Our target is the CAAX prenyl protease 2/Lysostaphin resistance protein A-like domain-containing protein, and the site we care about poses a mixed chemical problem. Its helices offer tyrosines, a phenylalanine and tryptophans, with leucine, isoleucine and proline between them. Arginines and a lysine add positive charge, and a single glutamate adds negative charge. Loops with glycines leave backbone polar groups exposed. A binder therefore has to cover greasy and aromatic surface while still giving the polar groups something to bond with.

The binder is a nanobody, which reaches the target mainly through three loops, CDR1, CDR2 and CDR3. Every structure and every binding outcome below was computed, and nothing was measured at the bench.

Target sequence: MIEKLKTYTSKLSFWWPIVLVPIWQELVFRYLPYRFIYLPIGKFWEVGLLSNIVFATLHWYIGKWFTIWAFLWGIILWWVMGRYGLIPAILLHSLVNVVDLRFGIRKLFRNKHGAEINGGL
Starting binder sequence: QVKLQESGGGLVQPGGSLRLSCASSVPLSRFQLMGWYRQAPGKQRELVAGIDPQGDTVYADSVKGRFTISRDDAKNTVFLQMNSLTTEDTAVYYCNAEETGPFGDIDYWGQGTQVTVSS

The predicted pose of the binder on its target:
């Protein structure tokens, strides 16, 4: 029982930032603004940039440089969502988070007051 | 040079149907959003329907359930099927295509086709 719980907890810690976070974040910051704001209004970059500012500023607790990193990837993810759809955007986001986790990108950009957080975007 | 050519407008009785076509001189894959706008005399131009590269659609509330937008990428053509027409649908209908660029969005417009619903 305890070994199965430890294994399950370890798998959740690995899968959370790679699978669950990209799904949730792409739904909220790309799909919903695209479907319910962009399509009716027809202003692709205005909607995308405003949504991306919100997305990026939610990463401020990690550090200002990671916030900029998140903003740059948010631009790319917005374009991918618009051209290829939600699933390709989720997959790209997951790949970025795998890279961030494996190479410790969050530690490179952490400010002195930020909490150490394991995970990507 | 991008050109959009509308066709299929005309005179129809209330309750009737029309199908508008918009032929593009370039592949539809260049556009992020294509659609139809209309302008009745003395009114502002309003969105009627739009369609994106994935086939997602948007409709004005006044036409939901009566109008259907579709696209045929092989023919470089977007269609608007208009059913259950009323006199309130009388307007000039314009095809629009949005192309996204690095410095902003570019809109292309057709010349318009008149739709008149009259008893």
């Amino acid at each position: 029982m305890i070994e199965k719980l430890k294994t399950y907890t370890s798998k959740l810690s690995f899968w959370w930032p790679i699978v669950l976070v990209p799904i949730w974040q792409e739904l909220v910051f790309r799909y919903l603004p695209y479907r319910f704001i962009y399509l009716p209004i027809g202003k692709f970059w205005e909607v995308g940039l405003l949504s991306n500012i919100v997305f990026a500023t939610l990463h401020w607790y990690i550090g200002k440089w990671f916030t900029i990193w998140a903003f740059l990837w948010g631009i790319i993810l917005w374009w991918v969502m618009g051209r290829y759809g939600l699933i390709p955007a989720i997959l790209l986001h997951s790949l970025v988070n795998v890279v961030d986790l494996r190479f410790g990108i969050r530690k490179l950009f952490r400010n002195k007051h930020g909490a150490e957080i394991n995970g990507g975007l | 040079q991008v050109k959009l050519q509308e066709s299929g407008g005309g005179l129809v009785q209330p309750g009737g149907s029309l199908r508008l076509s918009c032929a593009s001189s370039v592949p539809l894959s260049r556009f992020q959003l294509m659609g139809w706008y209309r302008q009745a005399p003395g009114k502002q131009r309003e969105l009627v329907a739009g369609i994106d590269p994935q086939g997602d659609t948007v409709y004005a509330d006044s036409v939901k359930g009566r109008f259907t937008i579709s696209r045929d990428d092989a023919k470089n053509t977007v269609f608007l099927q208009m059913n259950s027409l009323t006199t309130e649908d009388t307007a000039v209908y314009y095809c629009n295509a949005e192309e996204t660029g690095p410095f902003g969005d570019i809109d292309y417009w057709g010349q318009g086709t008149q739709v008149t619903v009259s008893s």

Residues are numbered sequentially along each chain as shown. Each variant was built on the working design, meaning the best one so far, and was compared with it.

Now, when it comes to D52F, predicted binding to the target got much worse, so the starting design stayed in place. Asp52, in the binder's CDR2, had hydrogen-bonded to the target's Tyr34 and packed against it. With Phe52 the model found no placement it could trust, so there were no new contacts to read. A likely reason is that phenylalanine cannot replace the polar, charged group that had met the tyrosine.

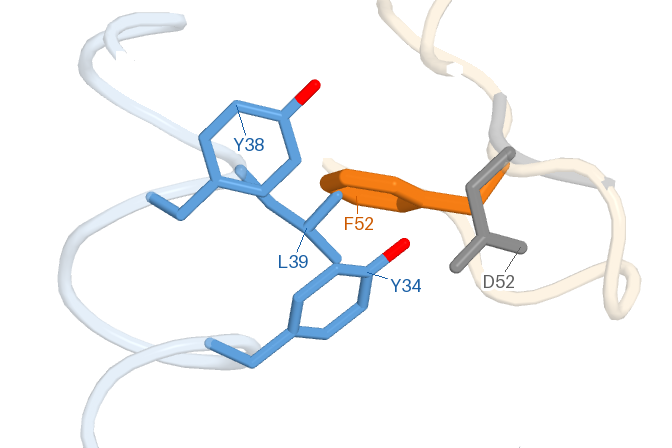
Close-up of D52F laid onto the earlier design's pose, with the old side chain in gray, the new one in orange and the target's Tyr34, Tyr38 and Leu39 in blue. Dashes in these pictures mark polar contacts in a single prediction; the text counts only contacts that most of the models share.

Looking at L33V, the predicted binding verdict was unfavorable, and the change was dropped. Leu33 sits in CDR1, where it had packed against the target's Tyr38 and Leu39. Valine is also apolar but shorter, and its pose was too uncertain to interpret. Perhaps the smaller side chain filled the space less well.

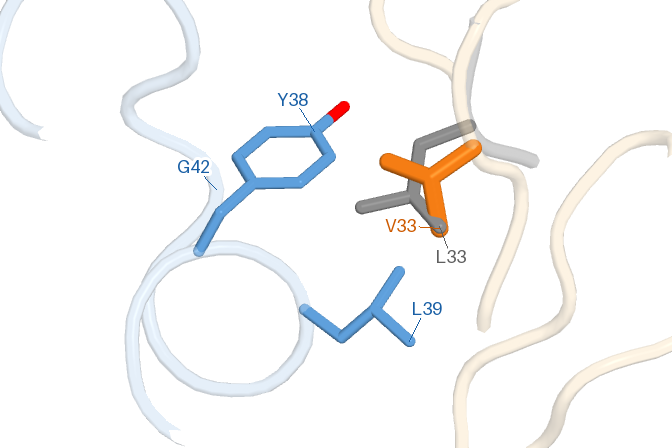
Close-up of L33V near the target's Tyr38, Leu39 and Gly42.

If you made D56L in this binder, predicted binding to the target went up, and the change was carried forward. Asp56, in CDR2, had only grazed the target's Leu39. Leu56 packed against both Tyr34 and Leu39. Elsewhere, Gln54 lost its packing on Tyr84, and Thr57 lost a backbone hydrogen bond to Arg35. The gain probably reflects an apolar side chain suiting an apolar and aromatic patch better than a charged one.

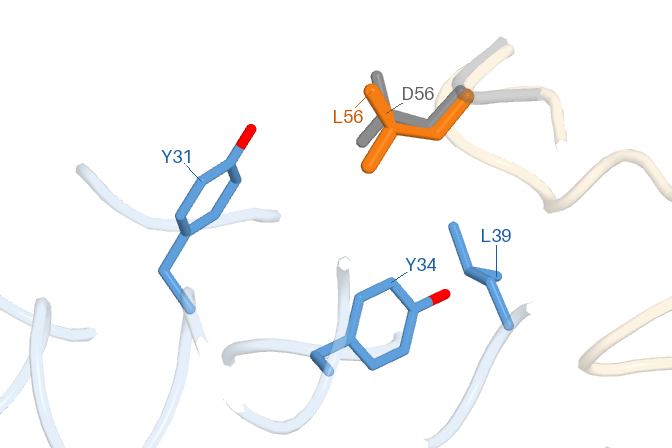
Close-up of D56L near the target's Tyr31, Tyr34 and Leu39.

Seemingly, the F31R/D105E variant's predicted affinity for the target, compared with that of the working design, was far lower, and neither change was kept. Phe31, in CDR1, had used its backbone to hydrogen-bond to the target's Arg83. Asp105, in CDR3, had packed on Phe44, with its side chain bonded to the backbone of Phe44 and Trp45. Neither new residue had a reliable pose. Arg31 would have put positive charge near Arg83, a plausible cost, but the pair cannot tell us which change did the harm.

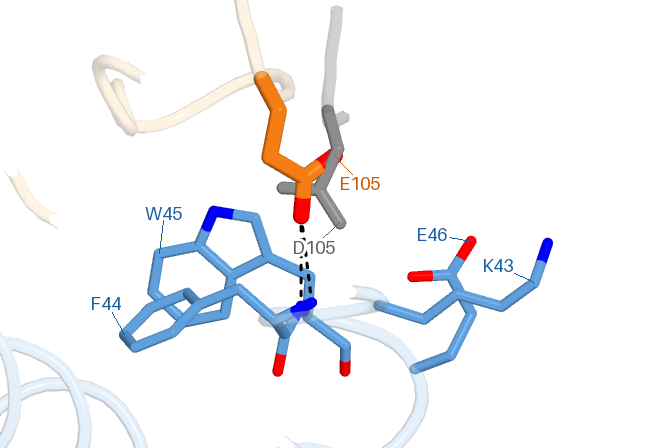
Close-up of D105E, from the F31R/D105E variant, near the target's Lys43, Phe44, Trp45 and Glu46.

Now, when it comes to Q54N/E98R, predicted binding to the target got better, and both changes joined the working design. In CDR2, the side chain of Gln54 had bonded to the backbone of the target's Met81 and Gly82; Asn54 bonded instead to the backbone of Arg83 and packed on Tyr84. In CDR3, Glu98 had engaged Tyr38 and the backbone of Phe44, whereas Arg98 bonded to the backbone of Gly42 and packed there. There were costs: Asp105 lost its contacts with Phe44 and now lay near the like-charged Glu46, and Leu33 lost Leu39. Both new side chains are polar and can bond to exposed backbone, which may be why they were tolerated, but the credit cannot be divided.

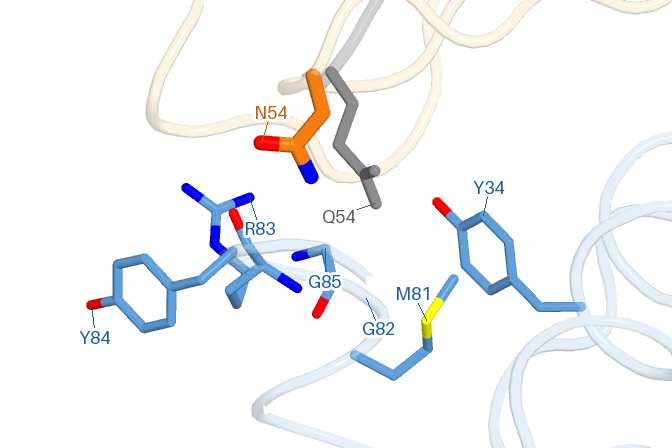
Close-up of Q54N, from the Q54N/E98R variant, near the target's Tyr34, Met81, Gly82, Arg83, Tyr84 and Gly85.

Looking at L56R/D105A, the predicted binding verdict was strongly unfavorable, and the working design was unchanged. Leu56 had been packing on the target's Tyr34, Arg35 and Leu39, and Asp105 had been sitting near Glu46. Neither replacement could be placed with confidence. Arg56 would bring positive charge toward Arg35 and give up a compact apolar side chain, which may explain part of the loss. The share due to Ala105 is unknown.

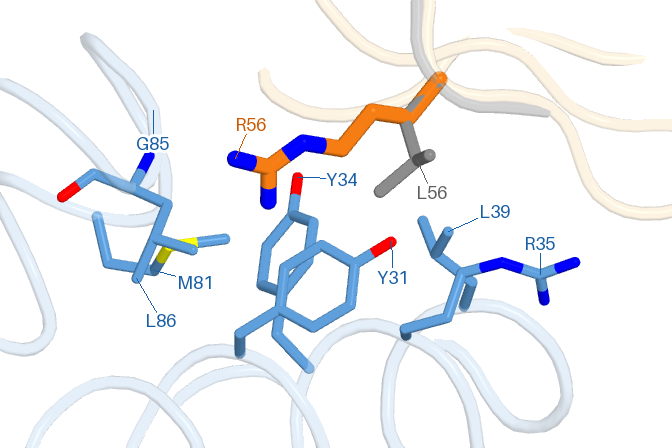
Close-up of L56R, from the L56R/D105A variant, laid onto the earlier design's pose near the target's Tyr31, Tyr34, Arg35, Leu39, Met81, Gly85 and Leu86.

If you made G104E in this binder, predicted binding to the target went down sharply, and the change was set aside. Gly104, in CDR3, had made only slight contact with the target's Trp45, and so did Glu104. The visible losses were in CDR1, where Gln32 gave up its hydrogen bond to Tyr34 and its packing on Tyr38. Glycine has no side chain, so the added bulk and charge may have disturbed how the loops settled.

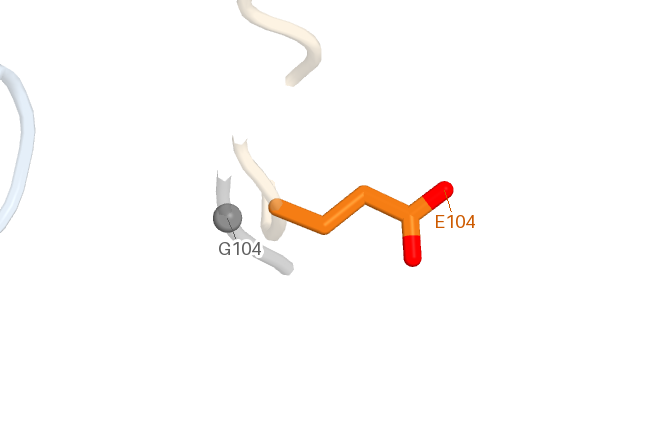
Close-up of G104E, where no target residue is close enough to be drawn.

Seemingly, the Q32A/V58R variant's predicted affinity for the target, compared with that of the working design, was far lower, so both changes were discarded. Gln32, in CDR1, had bonded to the target's Tyr34, Arg83 and the backbone of Gly82, while packing on Tyr38, Phe44 and Gly82. Val58, in CDR2, had covered Leu39 and Pro40. No dependable pose emerged for either replacement. Alanine is too small to span Gln32's contacts, and arginine puts charge on an apolar patch; either could have hurt, and the pair does not say which.

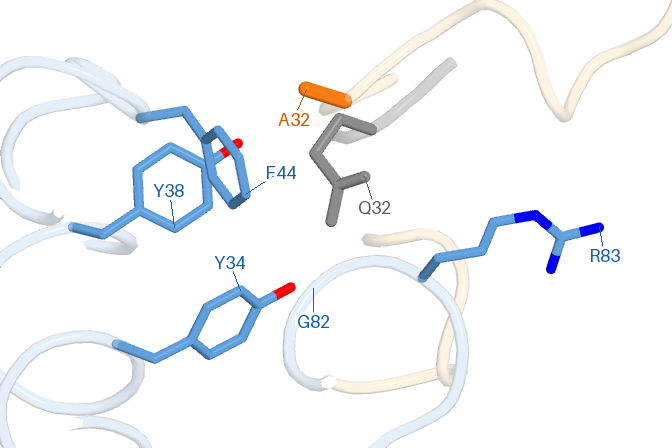
Close-up of Q32A, from the Q32A/V58R variant, near the target's Tyr34, Tyr38, Phe44, Gly82 and Arg83.

Now, when it comes to P102R, predicted binding to the target got much worse, and proline stayed. Pro102, in CDR3, had made only marginal contact with the target's Trp45, and Arg102 held no lasting contact at all. The neighboring Gly101 also lost its backbone hydrogen bond to Trp45. Exchanging a rigid residue for a long, flexible, charged one may have shifted the loop.

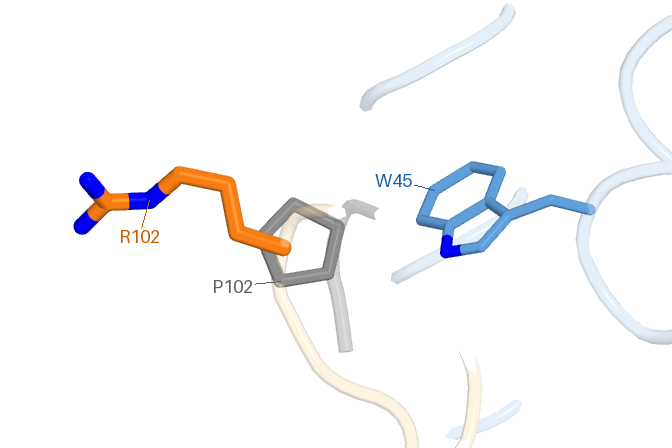
Close-up of P102R near the target's Trp45.

Looking at P53V/D105L, the predicted binding verdict was unfavorable, and neither change was adopted. In CDR2, Val53 packed on the target's Arg83 just as Pro53 had. In CDR3, Leu105 packed on Phe44 and removed the like-charge contact with Glu46. Gln32 gained a bond to Tyr38 but lost its packing on Phe44 and Gly82, and Phe31 lost its backbone bond to Arg83. The contacts were mixed and do not settle the cause.

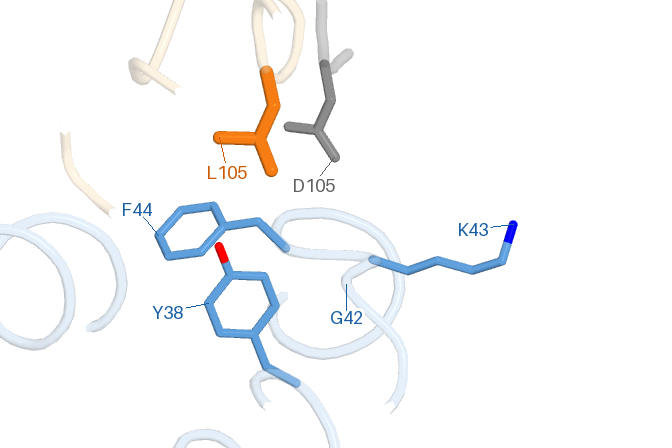
Close-up of D105L, from the P53V/D105L variant, near the target's Tyr38, Gly42, Lys43 and Phe44.

If you made Q32L/L56I in this binder, predicted binding to the target stayed about where it was, and the working design was retained. Leu32 lost the glutamine's hydrogen bonds but packed on the target's Phe44 and Arg83. Ile56 kept Leu39 but not Tyr34 or Arg35. Ser29 and Phe31 also lost their backbone bonds to Arg83, while Asp105 moved out of Glu46's reach. So many losses would suggest a weaker binder, and the contacts do not show what made up for them.

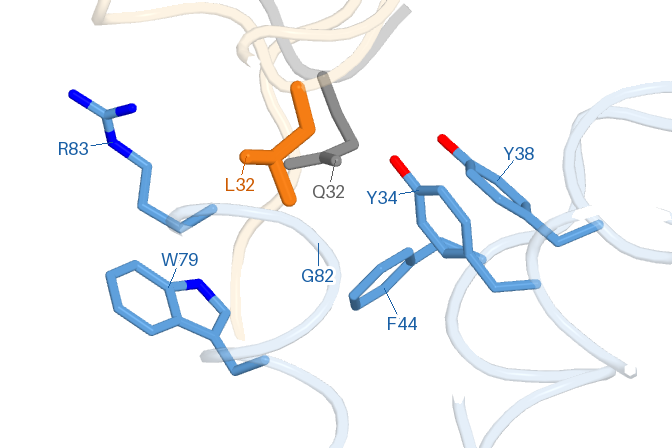
Close-up of Q32L, from the Q32L/L56I variant, near the target's Tyr34, Tyr38, Phe44, Trp79, Gly82 and Arg83.

Seemingly, the D52P/D105N variant's predicted affinity for the target, compared with that of the working design, was far lower, and both aspartates remained. Asp52 had again been bonded to and packed on the target's Tyr34, and Asp105 had been near Glu46. Neither new residue was placed convincingly. Like phenylalanine before it, proline offers no side-chain polar group for Tyr34, a plausible reason for trouble, though Asn105 may have contributed.

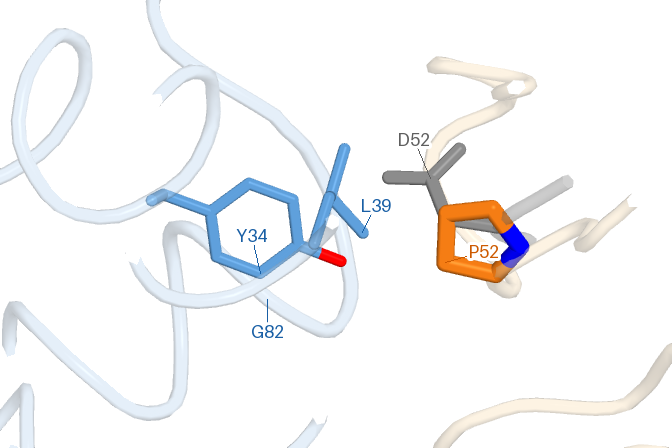
Close-up of D52P, from the D52P/D105N variant, near the target's Tyr34, Leu39 and Gly82.

Now, when it comes to L33S/N54H, predicted binding to the target got worse, and the pair was not kept. Ser33 replaced the leucine's packing on the target's Tyr38 with a hydrogen bond. His54 bonded to the backbone of Gly82 and Arg83 and packed on Tyr84 and Gly85, more than Asn54 had done. Arg98 moved its bonds from Gly42 to the backbone of Tyr38 and Leu39. Since contacts at position 54 grew, the lost apolar packing at 33 is a reasonable suspect, but not an isolated one.

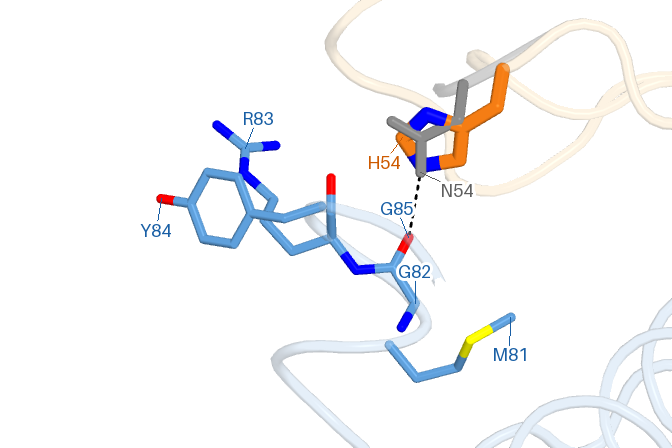
Close-up of N54H, from the L33S/N54H variant, near the target's Met81, Gly82, Arg83, Tyr84 and Gly85.

Looking at F31Y, the predicted binding verdict was neutral, so phenylalanine stayed. Tyr31 made the same backbone hydrogen bond to the target's Arg83 as Phe31 had. Tyrosine keeps the aromatic ring and adds a hydroxyl, which found no partner on the target, in keeping with the lack of effect.

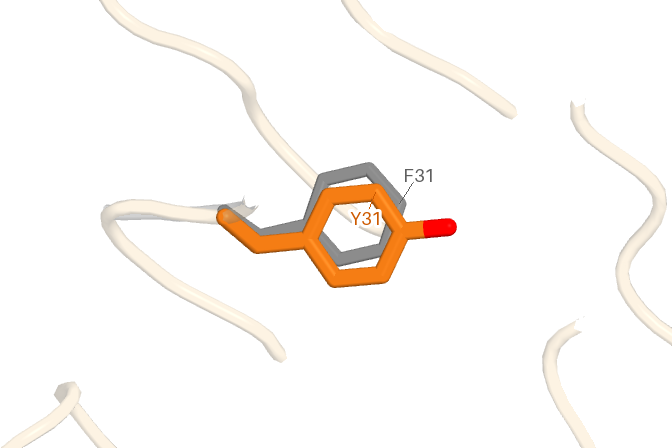
Close-up of F31Y, where no target residue is close enough to be drawn.

If you made T100F in this binder, predicted binding to the target went down by a large margin, and threonine was kept. Thr100, in CDR3, had packed on the target's Phe44 and Trp45; Phe100 packed on Tyr38 and Phe44. Meanwhile Gln32 lost both Tyr34 and Tyr38, and Phe31 lost its backbone bond to Arg83. The larger ring may have crowded out CDR1, despite being an aromatic among aromatics.

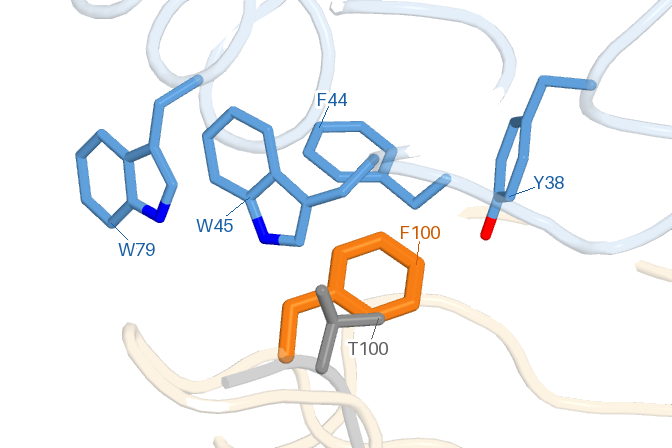
Close-up of T100F near the target's Tyr38, Phe44, Trp45 and Trp79.

Seemingly, the N54M variant's predicted affinity for the target, compared with that of the working design, was lower, and asparagine remained. Met54 packed on the target's Tyr34, Tyr84 and Gly85 but lost the side-chain bond to Arg83's backbone. Gln32 lost its contacts with Tyr34 and Tyr38, and Phe31 its backbone bond to Arg83. Methionine's apolar side chain probably could not make up for the lost polar contact.

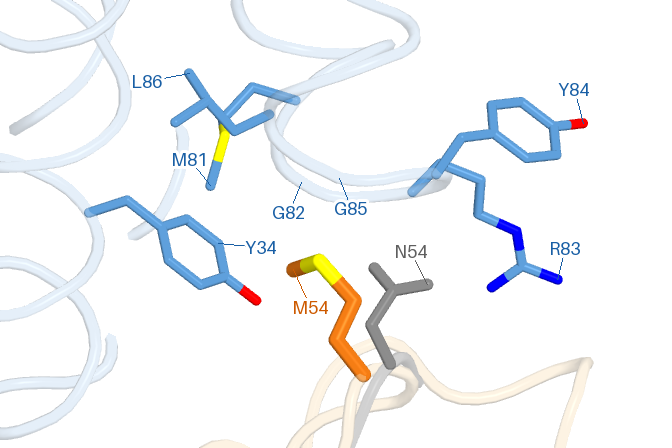
Close-up of N54M near the target's Tyr34, Met81, Gly82, Arg83, Tyr84, Gly85 and Leu86.

Now, when it comes to P53V, predicted binding to the target got better, and the change entered the working design. Val53 packed on the target's Arg83, as Pro53 had. Asp105 regained its side-chain bond to the backbone of Phe44, while Phe31 lost its backbone bond to Arg83. The regained bond may have helped, though the contacts explain the gain only in part. Since P53V alone was favorable, D105L looks like the burden in the earlier P53V/D105L pair.

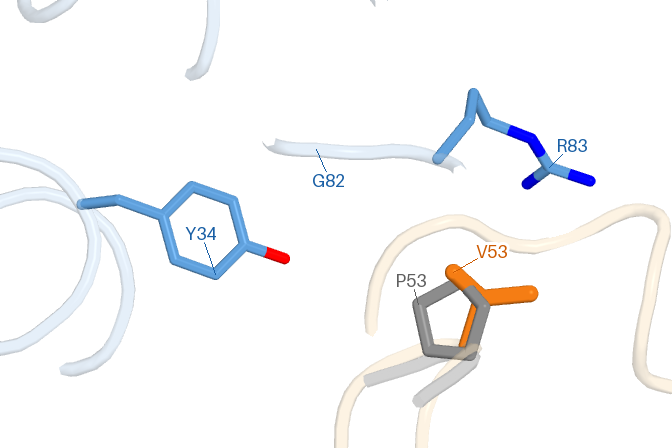
Close-up of P53V near the target's Tyr34, Gly82 and Arg83.

Looking at T100E, the predicted binding verdict was unfavorable, and threonine stayed. Glu100 still packed on the target's Phe44 and gained a hydrogen bond to Trp79, but Gly101 lost its backbone bond to Trp45. As with phenylalanine, a side chain larger than threonine may have disturbed the loop around it.

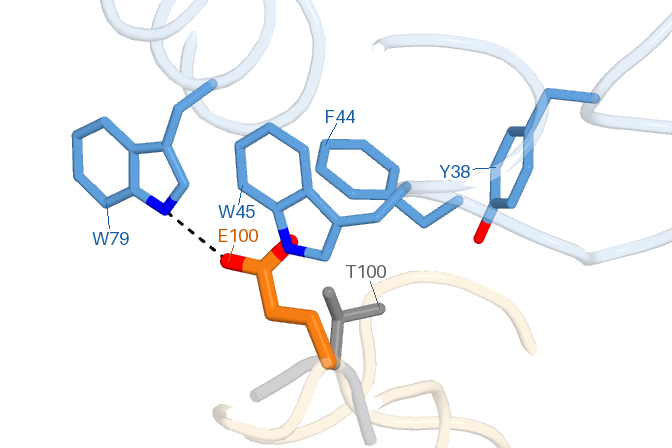
Close-up of T100E near the target's Tyr38, Phe44, Trp45 and Trp79.

The best design overall was therefore the one carrying D56L, Q54N/E98R and P53V, predicted to bind far better than the starting binder.

Final binder sequence: QVKLQESGGGLVQPGGSLRLSCASSVPLSRFQLMGWYRQAPGKQRELVAGIDVNGLTVYADSVKGRFTISRDDAKNTVFLQMNSLTTEDTAVYYCNARETGPFGDIDYWGQGTQVTVSS

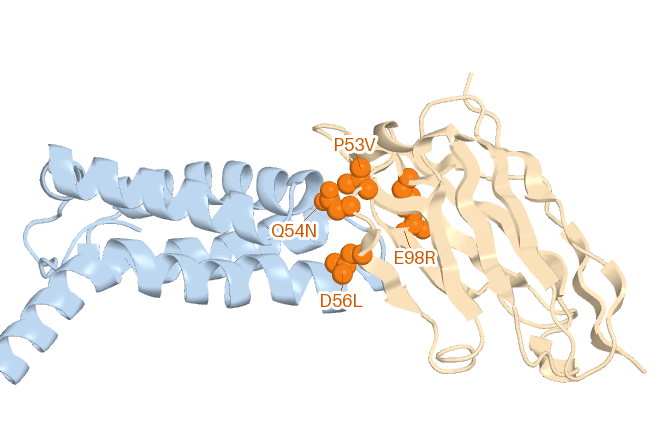
The whole final complex, with the target in pale blue, the binder in pale orange and the side chains that differ from the start shown as orange spheres.

What, then, do the predictions favor against this target? In CDR2, they favor a compact apolar residue at 56, facing Tyr34 and Leu39. Leucine was the clear gain, isoleucine appeared only in a neutral pair, and arginine only in a poor one. Position 52 wants to keep its aspartate for Tyr34. Position 54 favors a small polar side chain that can reach the backbone near Arg83, and methionine was a step down. Valine is preferred at 53, against Arg83, and an apolar residue at 58 fits Leu39 and Pro40, though its one replacement was tested only in a pair.

In CDR1, leucine at 33 suits Tyr38 better than valine, and probably better than serine. Position 31 accepts either phenylalanine or tyrosine. Glutamine at 32 makes many contacts, yet leucine was tolerated in a pair, so its hydrogen bonds may not be essential.

In CDR3, arginine at 98 worked alongside Asn54 by reaching Gly42's backbone. Aspartate at 105 is the safest choice on this evidence, despite its closeness to Glu46, although every alternative was tried only in company. The things to avoid are bulk at 100, a charged side chain in place of Gly104, and arginine in place of Pro102. Those last two residues scarcely touch the target, a reminder that a loop's shape can matter as much as its contacts.